Designing a minibinder against a thioredoxin-dependent peroxiredoxin

The surface this binder covered ran from a pair of lysine-rich strands, across neighbouring loops, to the start of a helix. It belonged to a thioredoxin-dependent peroxiredoxin from an Acholeplasmataceae bacterium.

Target sequence: MLKIGDKVQDFKLFDYSGNIHTLSEYLGKKIVIYFYPKDNTPGCTRQACDFRDNFHEIKRLNVVLFGISADGAKSHERFSNKFNLPFTLLSDEDNKVATYFGAYGDKKVFGKKTVGIIRSTYIIDEKGIIEQIWHPANASKNVLEVVNYLNK

The starting binder had 63 residues, forming an opening loop and three helices: EVEYSLDDPDEREDDVDMIALALVRMGMSLAEIRREFRRHASGPELERRFMRQARRSRRALAQ

Structure prediction before any mutation:
Amino acid sequence: MLKIGDKVQDFKLFDYSGNIHTLSEYLGKKIVIYFYPKDNTPGCTRQACDFRDNFHEIKRLNVVLFGISADGAKSHERFSNKFNLPFTLLSDEDNKVATYFGAYGDKKVFGKKTVGIIRSTYIIDEKGIIEQIWHPANASKNVLEVVNYLNK
Amino acid sequence: EVEYSLDDPDEREDDVDMIALALVRMGMSLAEIRREFRRHASGPELERRFMRQARRSRRALAQ
Repeated sequence: MLKIGDKVQDFKLFDYSGNIHTLSEYLGKKIVIYFYPKDNTPGCTRQACDFRDNFHEIKRLNVVLFGISADGAKSHERFSNKFNLPFTLLSDEDNKVATYFGAYGDKKVFGKKTVGIIRSTYIIDEKGIIEQIWHPANASKNVLEVVNYLNK
Repeated sequence: EVEYSLDDPDEREDDVDMIALALVRMGMSLAEIRREFRRHASGPELERRFMRQARRSRRALAQ
């Protein structure tokens, strides 16, 4: 599980248009990555729409924003088009990238043990080093937390 | 270990979504999900909100 101060190992994921995105191509800018459990669910929709509504400021701060889920390209395309999401959604269908970050793992739900995505947000600095983590992230609060952090 | 419950009012909205989605993914019916909610929480408004989230999550997983 990644911690603040860790150098992120390079990885690549596809967007819904089939374009490949490699983490290292975005170095030189801060990168915000958030992991969410499933397209079109209520919390995931709220968080995505809040990021959309603040995207102008995120872009102004020269920050790259990615949303990552295990959903495929068709689902991401529908989700992005339905809510007019201006940032890139990446498909992590095997949860390998989420597992590497620590965003996929053990959790309890009403005391029942299960395994799955833990809503999480990571800020990676210009050199590829983790500088902030929300694990778990709260869907209704996290976008404001990120924007406030980036404006420090 | 990350734990989702409805005990913290400040976290309640996010916990509702994460819990509802997880119970649907475990294969529980809506009736079973309502019974499970009632073992852990009370309040007719909170129950309505929780069951709305469960129905939406089931639809999202079906596509």

Every structure and outcome here was computed, so even plausible effects on binding remain unmeasured predictions. Each design made one or two swaps in the incumbent, the best binder up to that point. Swapped residues are always the binder's, and residues numbered above 100 are always the target's.

1. The first design put tryptophan in place of Tyr4, a loop residue that touched Lys107 and made backbone hydrogen bonds with Lys108 and Phe110, and valine in place of Arg56, which met the target's Pro42 from helix 3. It ranked far lower than the start. No reliable pose emerged, and neither swap could be blamed individually.

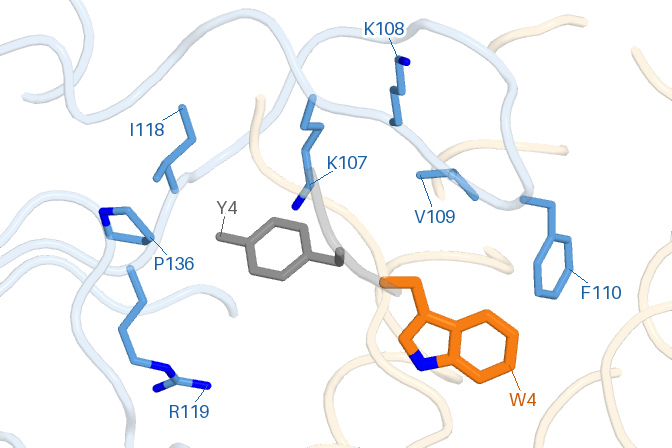
Tryptophan in place of Tyr4 near Lys107, Lys108 and Phe110, with the old side chain gray, the new one orange and target residues blue. Each close-up shows one of several predicted models, with close polar atoms joined by dashes; the text goes by what most predictions agree on, which may be fewer bonds.

2. Next came threonine in place of Asp14, a helix 1 residue that formed a salt bridge with Arg119, touched Asn138 and hydrogen-bonded to the Ala139 backbone. This greatly underperformed in silico. The binder shifted, Thr14 bonded to the backbone of the target's Gly43, and links to Lys141 disappeared. A neutral side chain probably could not anchor the helix as the carboxylate had.

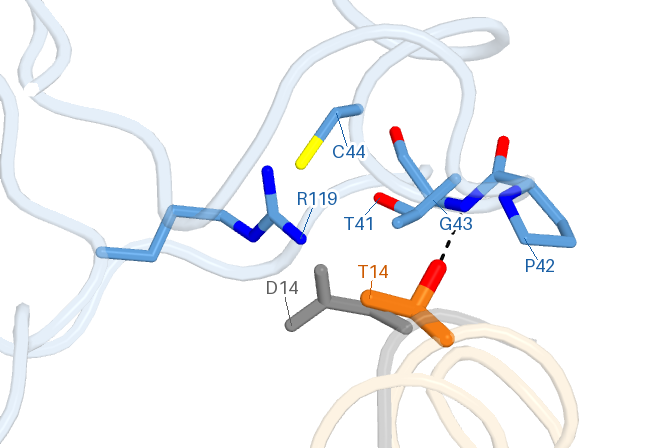
Threonine in place of Asp14 near the target's Gly43 and Arg119, with the old binder laid onto the new pose.

3. Ile19, in helix 1, rested against Val109 and Phe110. With leucine in place of Ile19, the design ranked much lower. Its placement on the target became uncertain. The two side chains differ only in branching, so shape may matter at this hydrophobic patch.

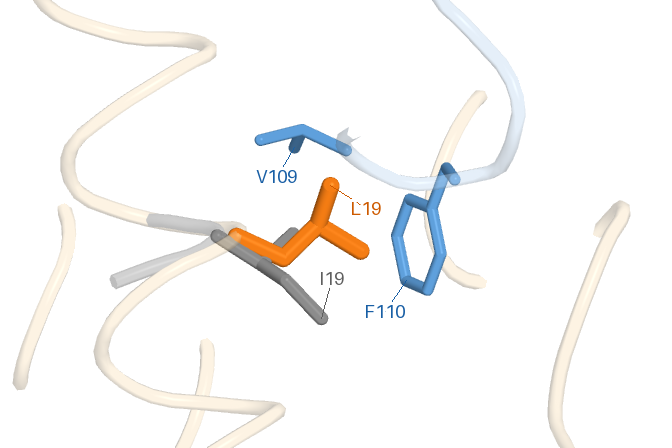
Leucine in place of Ile19 beside Val109 and Phe110, with the variant laid onto the earlier pose.

4. The opening loop received tyrosine in place of Val2, which touched Ile118 and Pro136 and paired its backbone with Lys108. The result ranked far below the incumbent. Tyr2 kept those contacts and added a hydrogen bond to His135, but the binder moved, losing its backbone bond to Phe110 and links to Lys141. The larger ring may have displaced it.

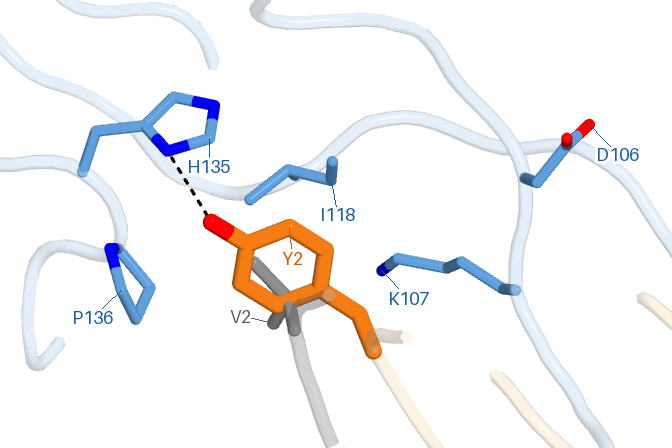
Tyrosine in place of Val2 among Ile118, His135 and Pro136.

5. This design combined leucine in place of Asp14, the partner of Arg119, with leucine in place of Phe50, which leaned on Phe110 from helix 3. It underperformed heavily in silico. With no dependable pose to inspect, the loss of a charge could not be separated from the loss of an aromatic ring.

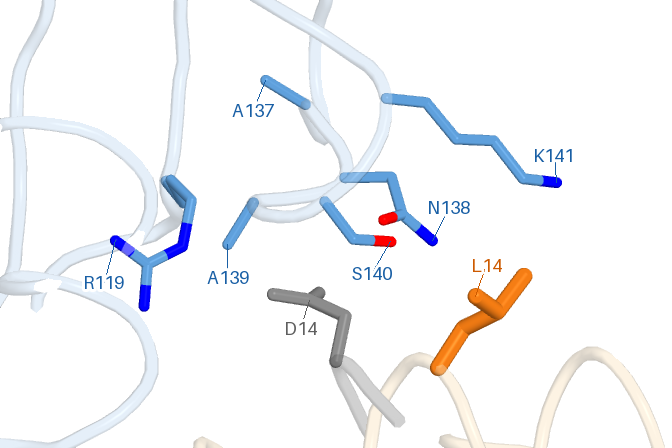
Leucine in place of Asp14 near Arg119, Asn138 and Ala139, with the variant laid onto the earlier pose.

6. Leucine in place of Phe50, the neighbour of Phe110, was then tried alone. It ranked far lower. Leu50 had no consistent contact with the target, and the shifted binder lost backbone bonds to Phe110 and Lys141. This swap alone sufficed for a large drop, perhaps because leucine could not fill the ring's space.

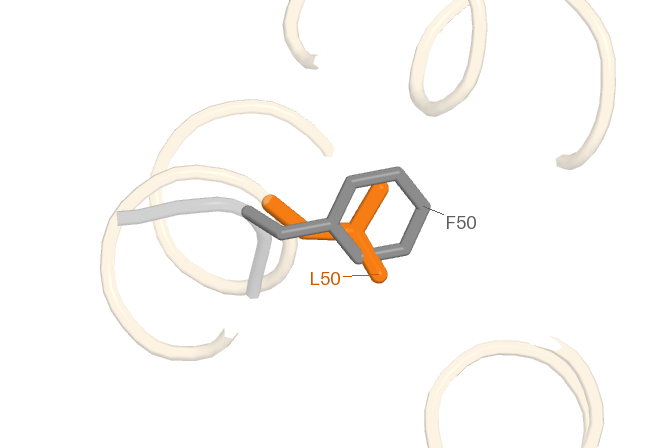
Leucine in place of Phe50, with the old binder laid onto the new pose and no target residue close enough to draw.

7. Met18, in helix 1, lay against the target's Pro37. Putting phenylalanine in place of Met18 gave a design that ranked much lower. The model found no convincing pose. A rigid ring may fit poorly where a slender, flexible chain had been.

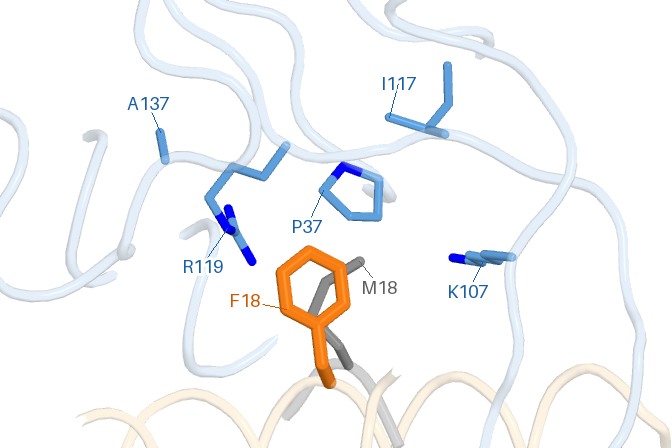
Phenylalanine in place of Met18 near the target's Pro37, Lys107 and Arg119.

8. Two acids were swapped together: arginine in place of Glu1, which touched Lys108 from the opening loop, and tyrosine in place of Glu11, which hydrogen-bonded to Asn138 and paired with Lys141 from helix 1. The design badly underperformed in silico. Its pose was unresolved. Making the binder less negative beside target lysines was a plausible cause, though either swap could have been responsible.

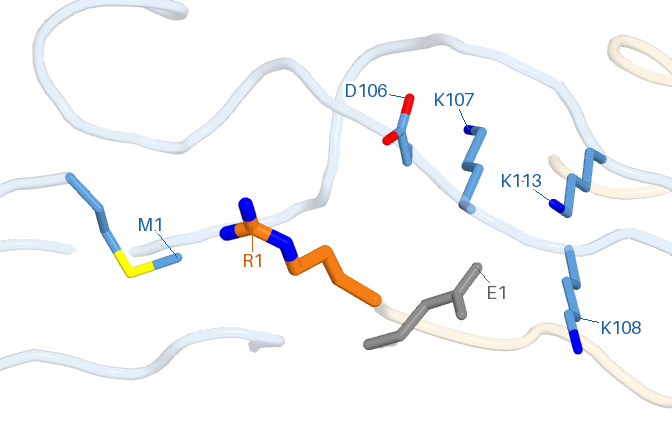
Arginine in place of Glu1 near Asp106, Lys107 and Lys108.

9. Helix 3 received alanine in place of Arg56, which lay against the target's Pro42. This design ranked higher and became the incumbent. Ala56 kept the proline contact, so the contacts did not explain the gain. Removing a long, positive side chain may have suited a surface already rich in positive charge.

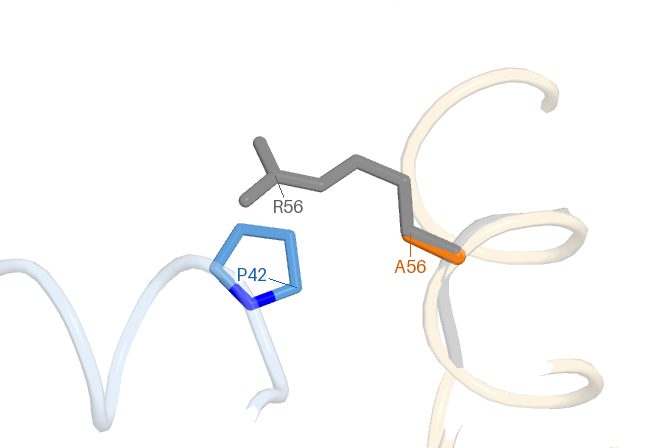
Alanine in place of Arg56 beside the target's Pro42.

10. With Ala56 carried forward, the next swap was aspartate in place of Glu1, the residue touching Lys108. It ranked far lower. Asp1 only grazed Asp106, while the binder's Tyr4 lost its backbone bond to Phe110. The charge was unchanged, so the shorter reach may have unsettled the loop.

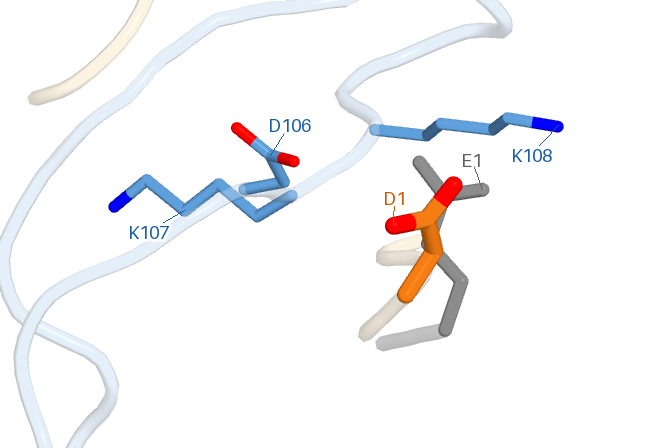
Aspartate in place of Glu1 near Asp106 and Lys108.

11. One design paired serine in place of Met26, which touched Lys112 and Thr114 from helix 1, with tryptophan in place of Glu36, which formed a salt bridge with Lys112 from helix 2. It underperformed by a wide margin in silico. No trustworthy pose remained. Both partners of Lys112 had changed, leaving their individual importance unclear.

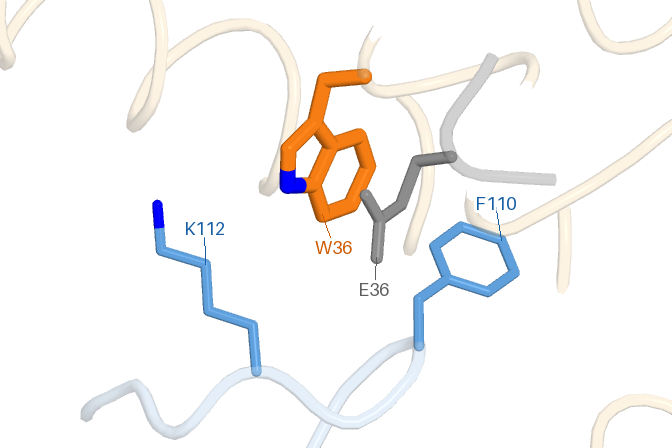
Tryptophan in place of Glu36 beside Phe110 and Lys112.

12. Proline in place of Asp14, which engaged Arg119, Asn138 and Ala139, came with phenylalanine in place of Ala56, beside the target's Pro42. Together they ranked far lower. Neither new residue held a lasting contact, and links to Lys141 vanished, although the binder's Asp15 picked up Arg119. Proline could have disturbed the helix, or phenylalanine could have been too bulky.

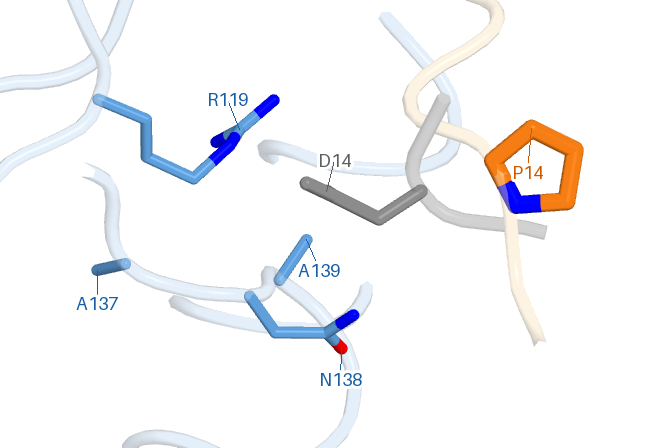
Proline in place of Asp14 near Arg119, Asn138 and Ala139.

13. The next pair was serine in place of Glu3, a loop residue touching Lys108, and glutamate in place of Met18, next to the target's Pro37. It outperformed the incumbent in silico, and both swaps were kept. Ser3 scarcely met Lys108, while Glu18 formed a salt bridge with Arg119. The binder's Asp14 gave up that arginine and bonded to the Ser140 backbone, and its Glu1 paired with Lys108. This redistribution of charge pairs may have helped, but neither swap was tested alone.

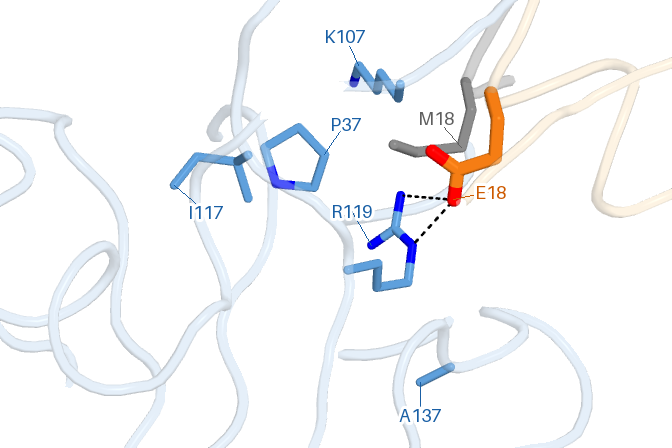
Glutamate in place of Met18 near the target's Pro37, Lys107 and Arg119.

14. Gln53 touched the target's Pro42 from helix 3. With asparagine in place of Gln53, the design ranked higher and took over as incumbent. The shorter amide still touched the proline, and the binder's Glu13 lost its salt bridge to the target's Arg46. These contacts offered no clear reason for the improvement.

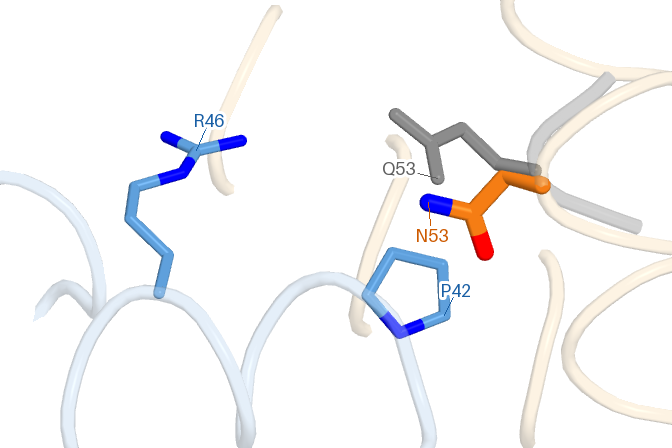
Asparagine in place of Gln53 near the target's Pro42 and Arg46.

15. Helix 1 took leucine in place of Asp17, which now touched the target's Gly43 and paired with its Arg46, while helix 2 took phenylalanine in place of His40, a neighbour of Phe110. The design ranked much lower. It had no well-defined pose. Losing the salt bridge or crowding Phe110 could each have contributed.

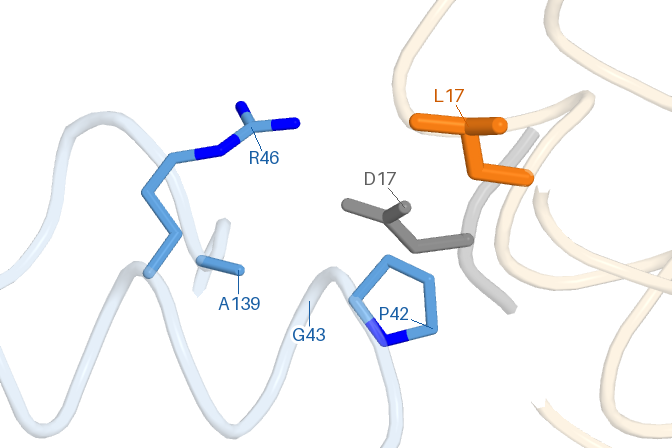
Leucine in place of Asp17 near the target's Gly43 and Arg46, with the variant laid onto the earlier pose.

16. Methionine in place of Tyr4, which touched Val109 and made backbone bonds with Lys108 and Phe110, accompanied histidine in place of Glu36, which touched Phe110 and paired with Lys112. This strongly underperformed in silico. Met4 preserved the tyrosine's contacts, and His36 bonded to the Phe110 backbone but lacked the salt bridge. That missing charge pair was a possible cause, though the loss of the tyrosine ring could not be excluded.

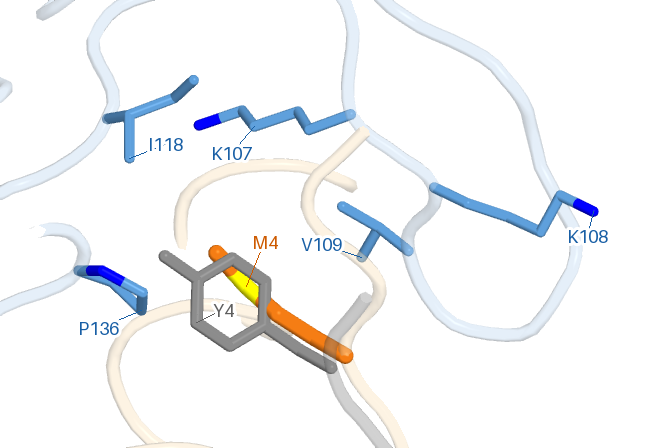
Methionine in place of Tyr4 alongside Lys107, Lys108 and Val109.

17. Adjacent helix 1 residues changed: glutamate in place of Asp17, the partner of the target's Arg46, and histidine in place of Glu18, the partner of Arg119. The design ranked far lower. Glu17 turned to Arg119 and hydrogen-bonded to the target's Thr41, Gly43 and Cys44, while His18 made only glancing contacts. Links to Lys141 were lost, suggesting that the new bonds came at the expense of the helix's seating.

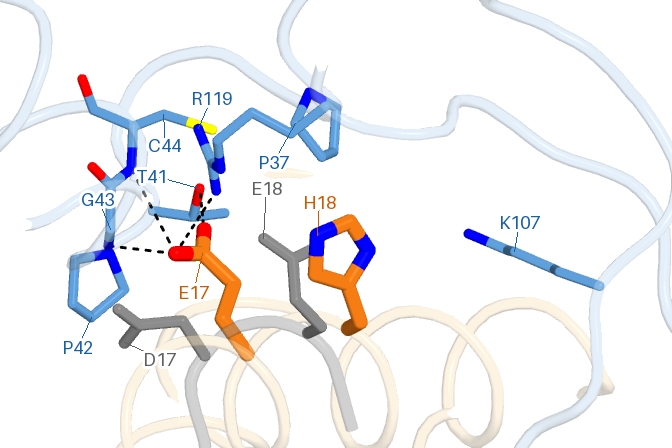
Glutamate in place of Asp17 and histidine in place of Glu18 near the target's Thr41, Gly43, Cys44 and Arg119.

18. Leu23, in helix 1, lay against Phe110. Aspartate in place of Leu23 underperformed sharply in silico. Asp23 formed a salt bridge with Lys112, but the Phe110 contact went, along with a backbone bond to Lys141. A charge pair apparently could not replace hydrophobic packing here.

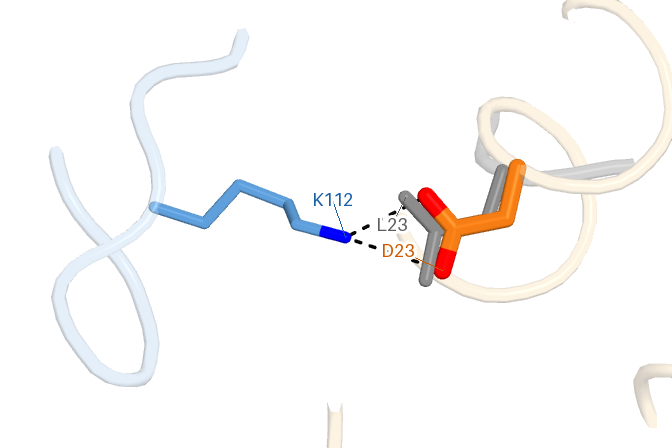
Aspartate in place of Leu23 near Lys112, with the old binder laid onto the new pose.

The best binder overall was design 14, carrying Ser3, Glu18, Asn53 and Ala56. It ranked far higher than the start and had a confidently predicted interface.

Final sequence: EVSYSLDDPDEREDDVDEIALALVRMGMSLAEIRREFRRHASGPELERRFMRNARASRRALAQ

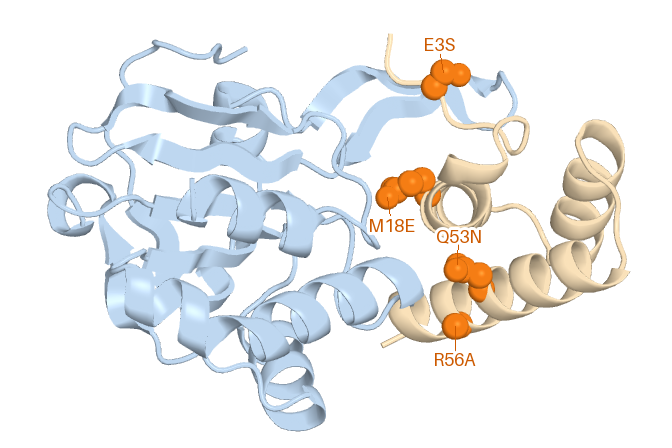
The final complex, with the target pale blue, the binder pale orange and the side chains that differ from the start as orange spheres.

The predictions favored an opening loop that paired its backbone with the target's Lys108 and Phe110 through binder residues 2 and 4, with glutamate at position 1 and a compact valine at 2. Around Val109 and Phe110, they favored the binder's hydrophobic Ile19 and Leu23, and they preferred Phe50 even though it was not among the final contacts. Towards the target's Pro42, the shorter Asn53 and Ala56 were preferred.

The favored design also met the target's polar surface with well-placed acids: Glu11 at Lys141, Asp14 at Asn138 through Ser140, Asp17 at the target's Arg46, Glu18 at Arg119 and Glu36 at Lys112. Of these, only Asp14 was replaced on its own, so support for the others was less direct. The predictions argued against large rings at binder positions 2 and 18, charge at 23, and trading established contacts for new ones, especially where the bonds to Phe110 or Lys141 were lost.